# Shaping an antibody against molybdenum cofactor guanylyltransferase

The starting design is an antibody Fv of 228 residues, with no reliably predicted position on its target, a molybdenum cofactor guanylyltransferase from Betaproteobacteria. All structures and outcomes here are computer predictions, untested in the laboratory.

Target: MIQREQITGLVLAGGRGSRMGGVDKGLQTLDGEPLVQHALRRIAPQVGSLMISANRHPEVYRGYGFPVLPDADTAYPGPLAGFLAGLLHCRTEWMATVPCDTPRFPEDLVATLAAAAGDARAVVAVTEEAGERQRQSVFCLLRADLHVDLAAYLGEGGRKIEWWLERQGCVDVLFDDVGAFFNANTLDELRRLGAA

Starting design: VH: QVKLQQSGAEFVKAGASVKLSCKTSGYSITDAYMHWVKQSPGQGLEWIGEILPRHGAINYNQKFKGKATLTVDKSSSTAYMHLNSLTSEDSAVYYCTSAQIDSLSWGQGTTVTVSS VL: DIELTQSPLSLPVSLGDQASISCTSSQSLVDFRENSDLHWYLQKPGQSPKLLIYTASNRASGVPDRFSGSGSGTDFTLKISRVEAADLGIYFCSQSYDVPLTFGGGTKLEIK

The two are predicted to dock like this:
């Protein structure tokens, strides 16, 4: 089926709108290591090549040894601008996306999405909490040729990632471990409560 | 506990320079951005800039570029802001602030008063 | 630069009242996670600002649940369901979507 060599990983580290509380999340640390480094280490064995989406401090991110992409079009905020930049630079058939602020995402994330793709052009991770399914919309496997459809969607004024994924007929893939999708803030809160 | 301890009030003449300090404890100063914010009476809050000490990455508000210089001394866990060519418009309270992953801390503020 | 406009500038209340403060951004603050990078601070007299709400609707640690934030994109609201004396001071919104980081002009919550 889809082999890891056919997949480029995109780590969303510091693209437009990637700050929380006035900080660039990708360069802040968890357990003494920058969040982007946690994400790079975790996705590298799952893909054939890597890119980083970042708008601030590109020289720092380049130090990790991967191409650094700013947003493709600064007129359109949101995660889809980073997706578009990645798809335009992707040289493999598929691109997998992960955010930098979820350092414990599944070690089989990309393989699981790839196995479920079938004829679909977009595959997205889903978790379930209290009987409700939630798309983890920044954890995707996308065909690289979707850059055409994405550019059109953004040009029409579309902004919501979930609505764009619906237009592509995306396949939802359920992951059982909700905790694997906790962001760094949630992990720190759980650590504080456990330490108390 | 994260704590940001700022240096004391400054009373300086116009044209002089001042170097404000912000000493950190309760976390490694290299692990988070340090921001500086100006609060003028009647003008509210203005962001001056940020520094990420691990990599030395700095962003300035264009309004303060050339006016403010941000540095960090990692060995003393102290962030500094140097303000040059002071005028009465620089009279304000200056805060340092640091956002950890799970918290946001502000220093107590340093009042700078510039006399002509 | 992203401009944040707060309303009202002064909000006189009686203790126990509900209070509502608005903040409007000159452009959308929606980030790559689809969060709105809009935050609320309270500055009590003689004190530094303190974070109340981050990313539009999330209460910071230790903030009572009578504080709530809502809104997305460009229009945001902070509500206090029952004002207490400890809530008096100046409320600021701020955005971390893009540099320079900017603040609203402030809303003074004070006793009638």
């Amino acid at each position: 089926m889809i082999q890891r060599e056919q997949i480029t990983g995109l780590v969303l580290a510091g693209g437009r709108g990637s700050r929380m509380g006035g900080v660039d999340k990708g360069l802040q640390t968890l357990d003494g290591e920058p969040l982007v480094q946690h994400a790079l280490r975790r996705i590298a064995p799952q893909v054939g090549s890597l890119m980083i989406s970042a708008n601030r401090h590109p020289e720092v991110y380049r130090g990790y040894g991967f191409p650094v992409l700013p947003d493709a079009d600064t007129a359109y905020p949101g995660p889809l601008a980073g997706f578009l930049a990645g798809l335009l630079h992707c040289r493999t058939e598929w691109m997998a996306t992960v955010p930098c602020d979820t350092p414990r995402f599944p070690e089989d994330l990309v393989a699981t999405l790839a196995a479920a793709a079938g004829d679909a052009r977009a595959v997205v991770a889903v978790t379930e909490e209290a009987g409700e399914r939630q798309r983890q919309s920044v954890f995707c496997l996308l065909r690289a040729d979707l850059h055409v459809d994405l550019a059109a969607y953004l040009g029409e004024g579309g902004r919501k990632i979930e609505w764009w994924l619906e237009r592509q007929g995306c396949v939802d893939v359920l992951f059982d471990d909700v905790g694997a999708f906790f962001n760094a803030n949630t992990l720190d809160e759980l650590r504080r409560l456990g330490a108390a | 506990q994260v704590k940001l301890q700022q240096s004391g009030a400054e009373f300086v003449k116009a044209g002089a320079s001042v170097k404000l300090s912000c000493k950190t404890s309760g976390y490694s100063i290299t692990d988070a951005y340090m921001h500086w914010v100006k609060q003028s009476p009647g003008q509210g809050l203005e962001w001056i800039g940020e520094i990420l000490p691990r990599h030395g990455a700095i962003n300035y508000n264009q309004k303060f570029k050339g006016k403010a210089t941000l540095t960090v001394d990692k060995s003393s866990s102290t962030a500094y802001m140097h303000l040059n060519s002071l005028t009465s418009e620089d009279s304000a309270v200056y805060y340092c602030t640091s956002a950890q992953i799970d918290s946001l801390s502000w220093g107590q503020g340093t009042t700078v008063t510039v006399s002509s | 630069d992203i401009e944040l406009t707060q309303s009202p500038l002064s909000l006189p209340v009686s203790l126990g009242d509900q209070a509502s403060i608005s903040c409007t951004s000159s452009q959308s603050l929606v980030d790559f996670r689809e969060n709105s990078d809009l935050h609320w601070y309270l500055q009590k007299p003689g004190q530094s600002p303190k974070l109340l709400i981050y990313t539009a609707s999330n209460r910071a640690s230790g903030v009572p649940d009578r504080f709530s934030g809502s809104g997305s994109g460009t229009d945001f609201t902070l509500k206090i369901s029952r004002v207490e004396a400890a809530d008096l001071g100046i409320y600021f919104c701020s955005q971390s979507y893009d540099v320079p980081l900017t603040f609203g002009g402030g809303t003074k919550l004070e006793i009638k």

Numbering is sequential along each chain. H: and L: mark the antibody's heavy and light chains, and target residues have no prefix. Each round makes a replacement in the running best and is judged against it.

## Round 1: H:I58T

H:Ile58, in CDR-H2, has no contacts that can be assigned while the placement is uncertain. What does a smaller, polar threonine do here?

Prediction: The effect is neutral, and the starting design remains the running best. The antibody is still unsettled, so the chemistry of this site cannot yet be read.

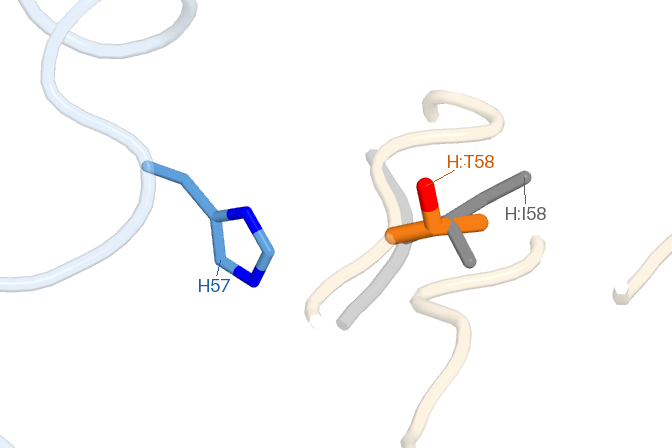
H:I58T near His57, with the old side chain in gray, the new one in orange and target residues in blue. Only one of the repeated predictions is pictured each time, with dashes for its possible hydrogen bonds; the text counts only contacts that most of the models share.

## Round 2: H:L101Y

H:Ile58 aside, the light chain's L:Leu101, in CDR-L3, also lacks an identifiable partner. How does the design fare with tyrosine there?

Prediction: The effect is negative, and leucine stays. The ring may be too bulky, but without a dependable pose that is only a guess.

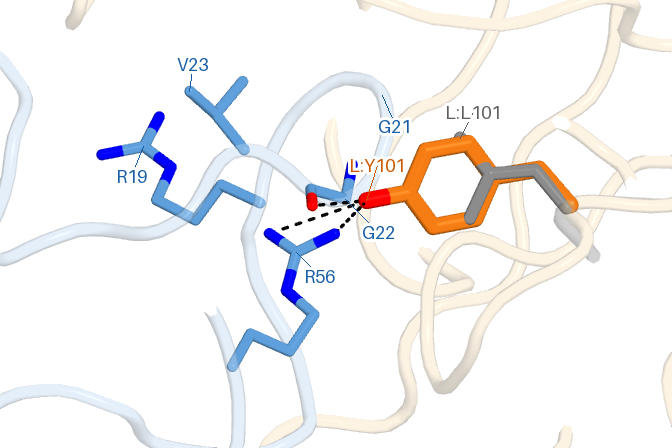
L:L101Y with target residues Arg19, Gly21, Gly22, Val23 and Arg56.

## Round 3: H and L interface loops, L:T55Y

L:Thr55 is a small CDR-L2 residue with no established contacts. What follows when it becomes a large aromatic?

Prediction: Tyrosine has a negative effect and is dropped. The placement remains uncertain, leaving no contacts to explain the decline.

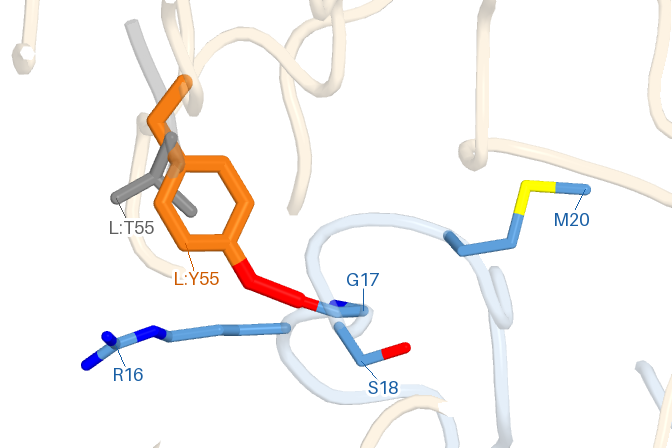
L:T55Y with target residues Arg16, Gly17, Ser18 and Met20.

## Round 4: H:E50R

H:Glu50, in CDR-H2, cannot be tied to any target residue at this stage. What comes of reversing its charge?

Prediction: The result is negative, so glutamate is kept. No trustworthy pose emerges. The intended surface is undefined, and a dislike of positive charge here is only a possibility.

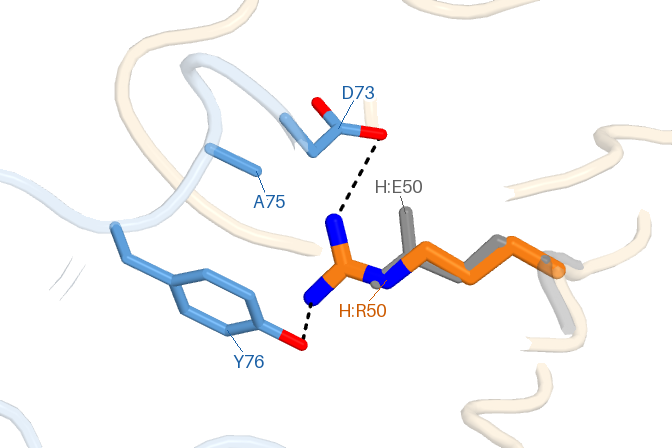
H:E50R with Asp73, Ala75 and Tyr76, the old binder laid onto the new pose.

## Round 5: H:Y33R

H:Tyr33, in CDR-H1, has no known partner either. How does a flexible, positively charged arginine compare with its ring?

Prediction: The predicted effect is negative, and the starting design holds its place. With the antibody still unsettled, the structure offers no firm reason.

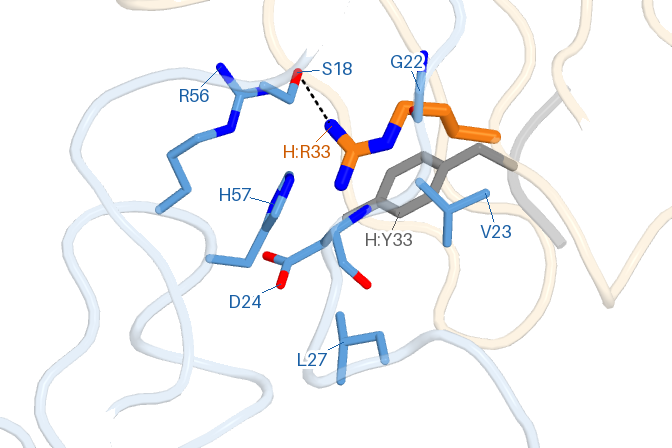
H:Y33R with target residues including Val23, Asp24, Arg56 and His57.

## Round 6: H:H35Q

H:His35 lies further along CDR-H1, also without assignable contacts. What happens when its ring gives way to glutamine's amide?

Prediction: The effect is positive, and this design becomes the running best. A credible pose appears, with H:Gln35 hydrogen bonding to the backbone of Gly21 in a glycine-rich target loop. Glycine leaves its backbone accessible, and a flexible amide may reach it more easily than a rigid ring, helping to fix the antibody in place.

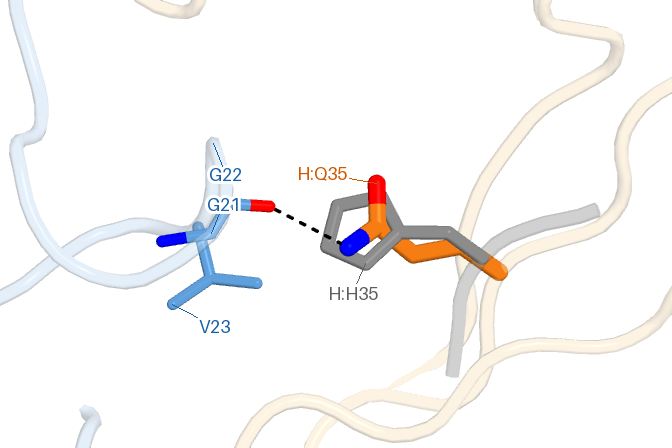
H:H35Q with target residues Gly21, Gly22 and Val23.

## Round 7: L:D31M

L:Asp31, in CDR-L1, only grazes Pro79. What does a longer, hydrophobic methionine make of this position?

Prediction: The effect is strongly negative, and the replacement is discarded. The antibody loses its defined placement. So faint a contact cannot explain this, but aspartate's short, charged side chain may support the shape of its own loop.

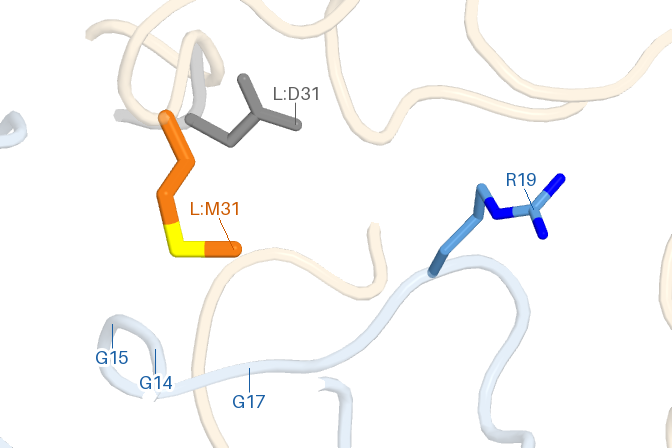
L:D31M with target residues Gly14, Gly15, Gly17 and Arg19.

## Round 8: L:S96D

L:Ser96, in CDR-L3, hydrogen bonds to the backbone of Ser18 through both its side chain and its main chain. How does aspartate perform instead?

Prediction: There is little net effect, and serine stays. L:Asp96 rests against Gly22 and bonds to its backbone, while L:Leu101 meets Gly21. Hydrogen bonds from H:Glu50 to His57 and from the H:Gln100 backbone to Gln28 disappear. The gains and losses appear to cancel.

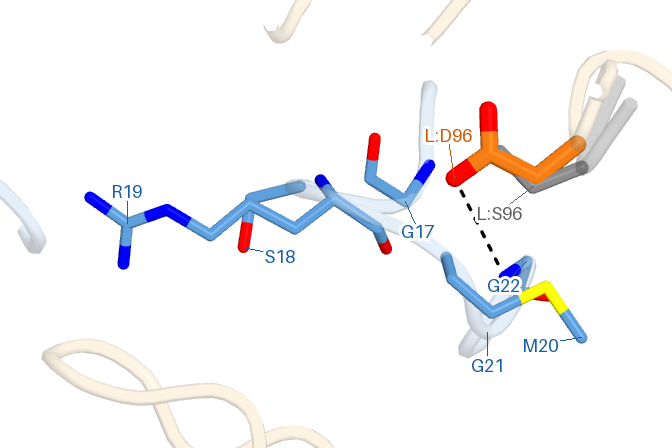
L:S96D with the target loop from Gly17 to Gly22.

## Round 9: L:F32L

L:Phe32, in CDR-L1, lies against Pro79 and Pro99. What changes with leucine, which is hydrophobic too but smaller and branched?

Prediction: The effect is strongly positive, giving a new running best. L:Leu32 keeps Pro79 and exchanges Pro99 for Phe83 and Val138. Its neighbour L:Arg33 also reaches Val138, and H:Leu104 meets Gly21. Leucine probably fits this hydrophobic pocket better than a flat ring, letting both chains settle against the target.

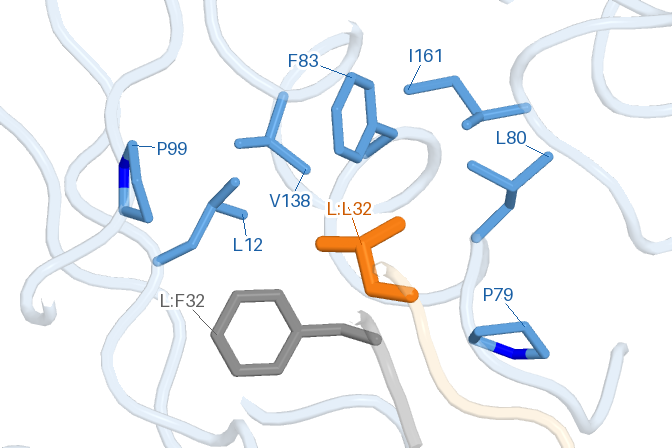
L:F32L with target residues including Pro79, Phe83, Pro99 and Val138.

## Round 10: H:H55F

H:His55, in CDR-H2, leans on Val60 in a target helix. What is the effect of a nonpolar ring here?

Prediction: It is about neutral, so histidine remains. H:Phe55 covers Leu27 and Pro34 as well as Val60, and H:Leu104 gains Met20, but H:Tyr33 loses its hydrogen bond to His57. The patch seems to accept either ring, with the extra packing perhaps offset by the lost bond.

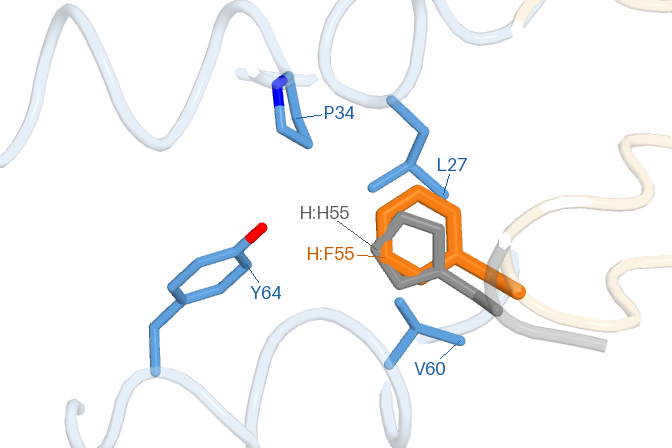
H:H55F with target residues Leu27, Pro34, Val60 and Tyr64.

## Round 11: L:D31M

L:Asp31 still just brushes Pro79, but now has leucine as its neighbour. How does methionine fare in this setting?

Prediction: Again the effect is strongly negative, and aspartate is retained. The pose becomes unreliable once more, suggesting that aspartate's role does not depend on whether phenylalanine or leucine follows it.

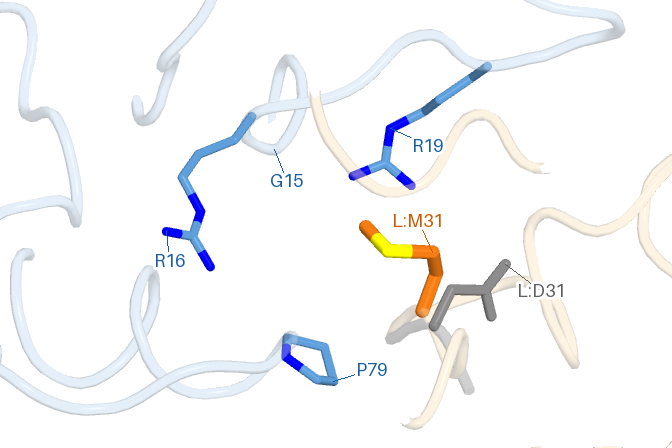
L:D31M with target residues Gly15, Arg16, Arg19 and Pro79.

## Round 12: L:D31Y

The same L:Asp31, at the edge of Pro79, now becomes tyrosine. What does a ring with a hydroxyl group do there?

Prediction: A large negative effect leaves the running best unchanged. L:Tyr31 contacts Gly14, Gly15 and Pro79 and hydrogen bonds to the Gly15 backbone. CDR-H3 gains contacts with Gly21, Gln28 and Thr186. However, H:Asp31 loses its backbone bond to Thr29, H:Tyr33 its bond to His57, and H:Leu52 its contact with Leu27.

The ring seems to shift the whole antibody. Methionine and tyrosine both add bulk and remove a charge, so either change could be responsible.

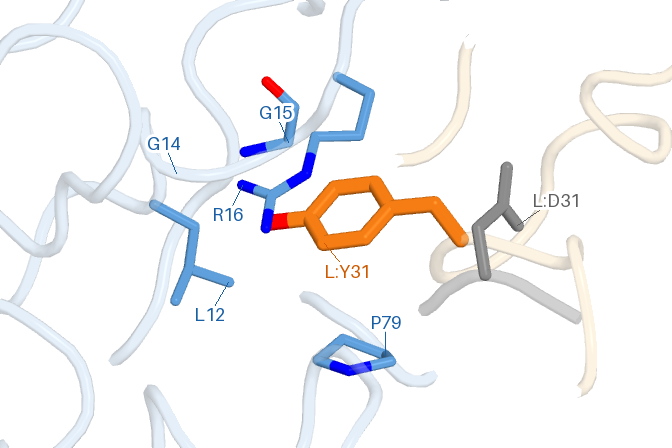
L:D31Y with target residues Leu12, Gly14, Gly15, Arg16 and Pro79.

## Round 13: L:L101V

L:Leu101 sits against Gly22. What happens when it is shortened to valine?

Prediction: The effect is essentially neutral, and leucine is kept. L:Val101 only skims Gly21 and Gly22, the framework residue L:Leu51 gains Met20, and the bond from H:Tyr33 to His57 goes. Given tyrosine's result in the starting design, this position may tolerate shrinking better than enlargement.

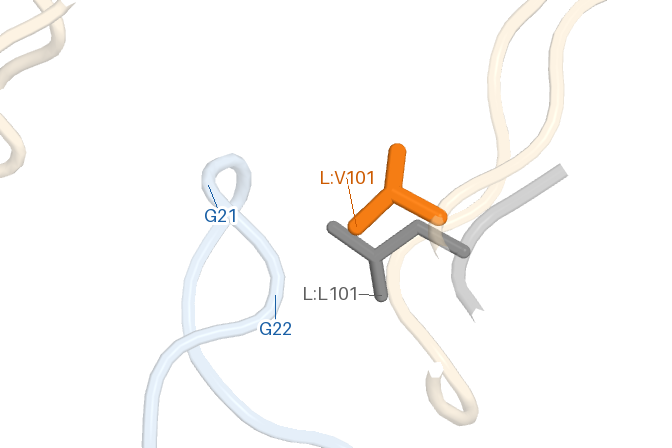
L:L101V with target residues Gly21 and Gly22.

## Round 14: H:I58T

With the antibody now placed, H:Ile58 makes glancing contact with His57. How does threonine compare here?

Prediction: Little changes, and isoleucine stays. H:Thr58 is just as marginal to His57. Elsewhere, H:Asp31 and H:Ile101 gain contacts with Thr29 as H:Arg54 lets go of it, and L:Leu51 reaches Met20. Position 58 is probably too peripheral for this difference to matter.

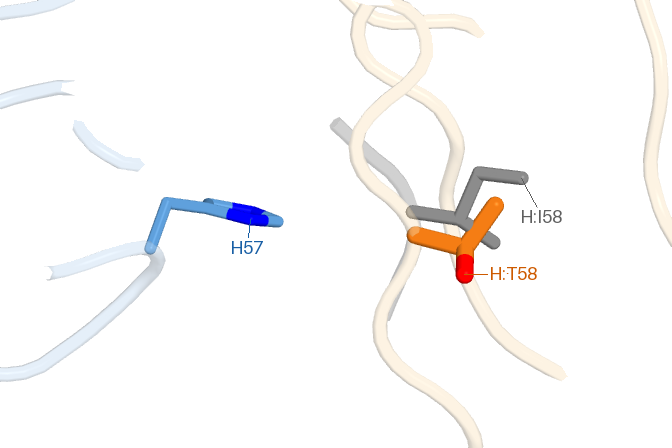
H:I58T with target residue His57.

## Round 15: H:L104M

H:Leu104, in CDR-H3, rests on Gly21. What does an unbranched methionine bring?

Prediction: The net effect is neutral, and the running best stands. H:Met104 lies against Met20 instead. H:Tyr33 trades its bond with His57 for one with the Asp24 backbone, H:Glu50 presses against His57, and H:Gln100 meets Leu187. Hydrogen bonds to Thr29 and the Gly32 backbone are lost. Either hydrophobic side chain appears to serve beside this loop.

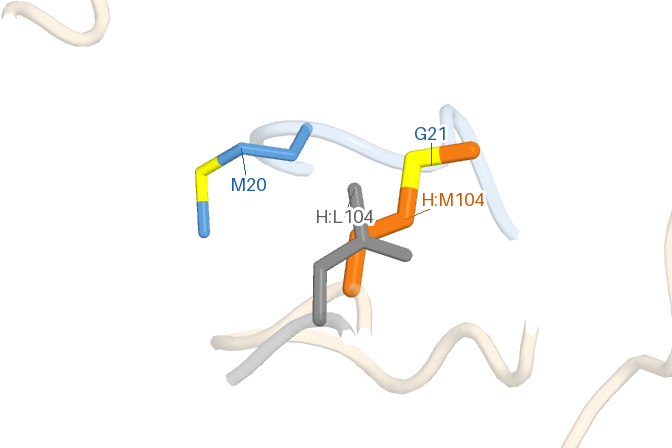
H:L104M with Met20 and Gly21, the old binder laid onto the new pose.

## Round 16: H:Y33E

H:Tyr33 lies against Val23 and Asp24 and hydrogen bonds to His57. What results from putting an acidic side chain in its place?

Prediction: The effect is positive, and the replacement joins the running best. H:Glu33 keeps Val23, hydrogen bonds to the Asp24 backbone and forms a salt bridge with Arg56. H:Leu52 moves from Leu27 to His57, H:His55 picks up Leu27, and H:Ala99 meets Gly21, though the bonds to Thr29 and Gly32 are lost.

Pairing with Arg56 is the likely gain. That would also fit the negative effect of arginine here, although round 5 had no reliable pose to confirm it.

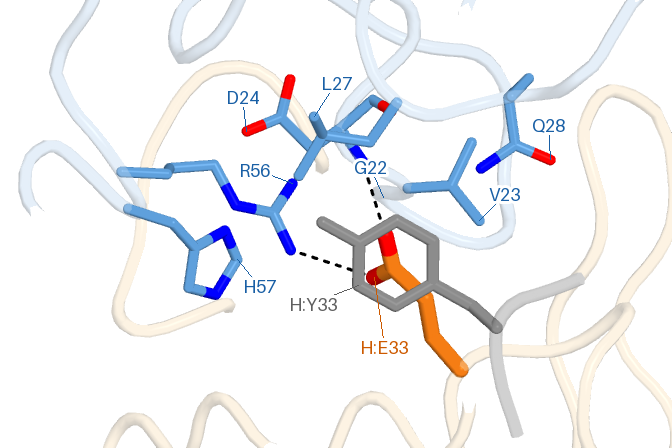
H:Y33E with target residues including Val23, Asp24, Arg56 and His57.

## The best design

The best design overall carries H:H35Q + H:Y33E + L:F32L. It is predicted to be far better than the start, and its interface is modelled with confidence.

Final design: VH: QVKLQQSGAEFVKAGASVKLSCKTSGYSITDAEMQWVKQSPGQGLEWIGEILPRHGAINYNQKFKGKATLTVDKSSSTAYMHLNSLTSEDSAVYYCTSAQIDSLSWGQGTTVTVSS VL: DIELTQSPLSLPVSLGDQASISCTSSQSLVDLRENSDLHWYLQKPGQSPKLLIYTASNRASGVPDRFSGSGSGTDFTLKISRVEAADLGIYFCSQSYDVPLTFGGGTKLEIK

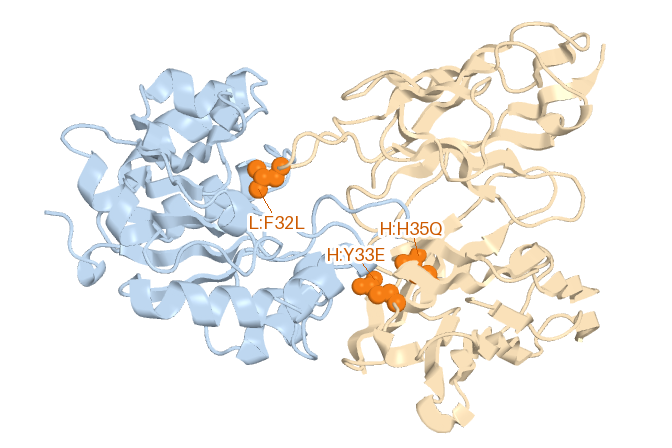
The whole final complex, with the target in pale blue, the binder in pale orange and the side chains that differ from the start as orange spheres.

## What this target wants from a binder

The predictions favor gripping the glycine-rich loop from Arg16 to Asp24 with polar groups that reach its backbone. H:Gln35 bonds to Gly21, L:Ser96 to Ser18 and Arg19, and the L:Tyr97 main chain to Gly17. The loop's Met20 is surrounded by H:Leu104, L:His39, L:Leu51 and L:Tyr54.

They also favor complementary charges. H:Glu33 and H:Glu50 pair with Arg56, L:Asp98 with Arg16, and L:Arg33 with Asp101. L:Glu34 sits near the like-charged Glu162, a possible weakness that no round tests.

Aliphatic side chains hold the flanks. Leucine at L:32, the largest predicted gain, fits among Pro79, Phe83 and Val138. H:Ile101, never varied, lies against Lys25, the Asn185 to Leu187 stretch and Leu190.

The predictions argue most strongly against replacing L:Asp31, which ends up beside Gly17, with a larger, uncharged residue. Arginine at H:33 or H:50 and tyrosine at L:55 or L:101 are also disfavored, though these were tried only before a pose emerged. The modest replacements at H:55, H:58, H:104, L:96 and L:101 are tolerated without benefit, and new contacts alone do not ensure a better predicted design.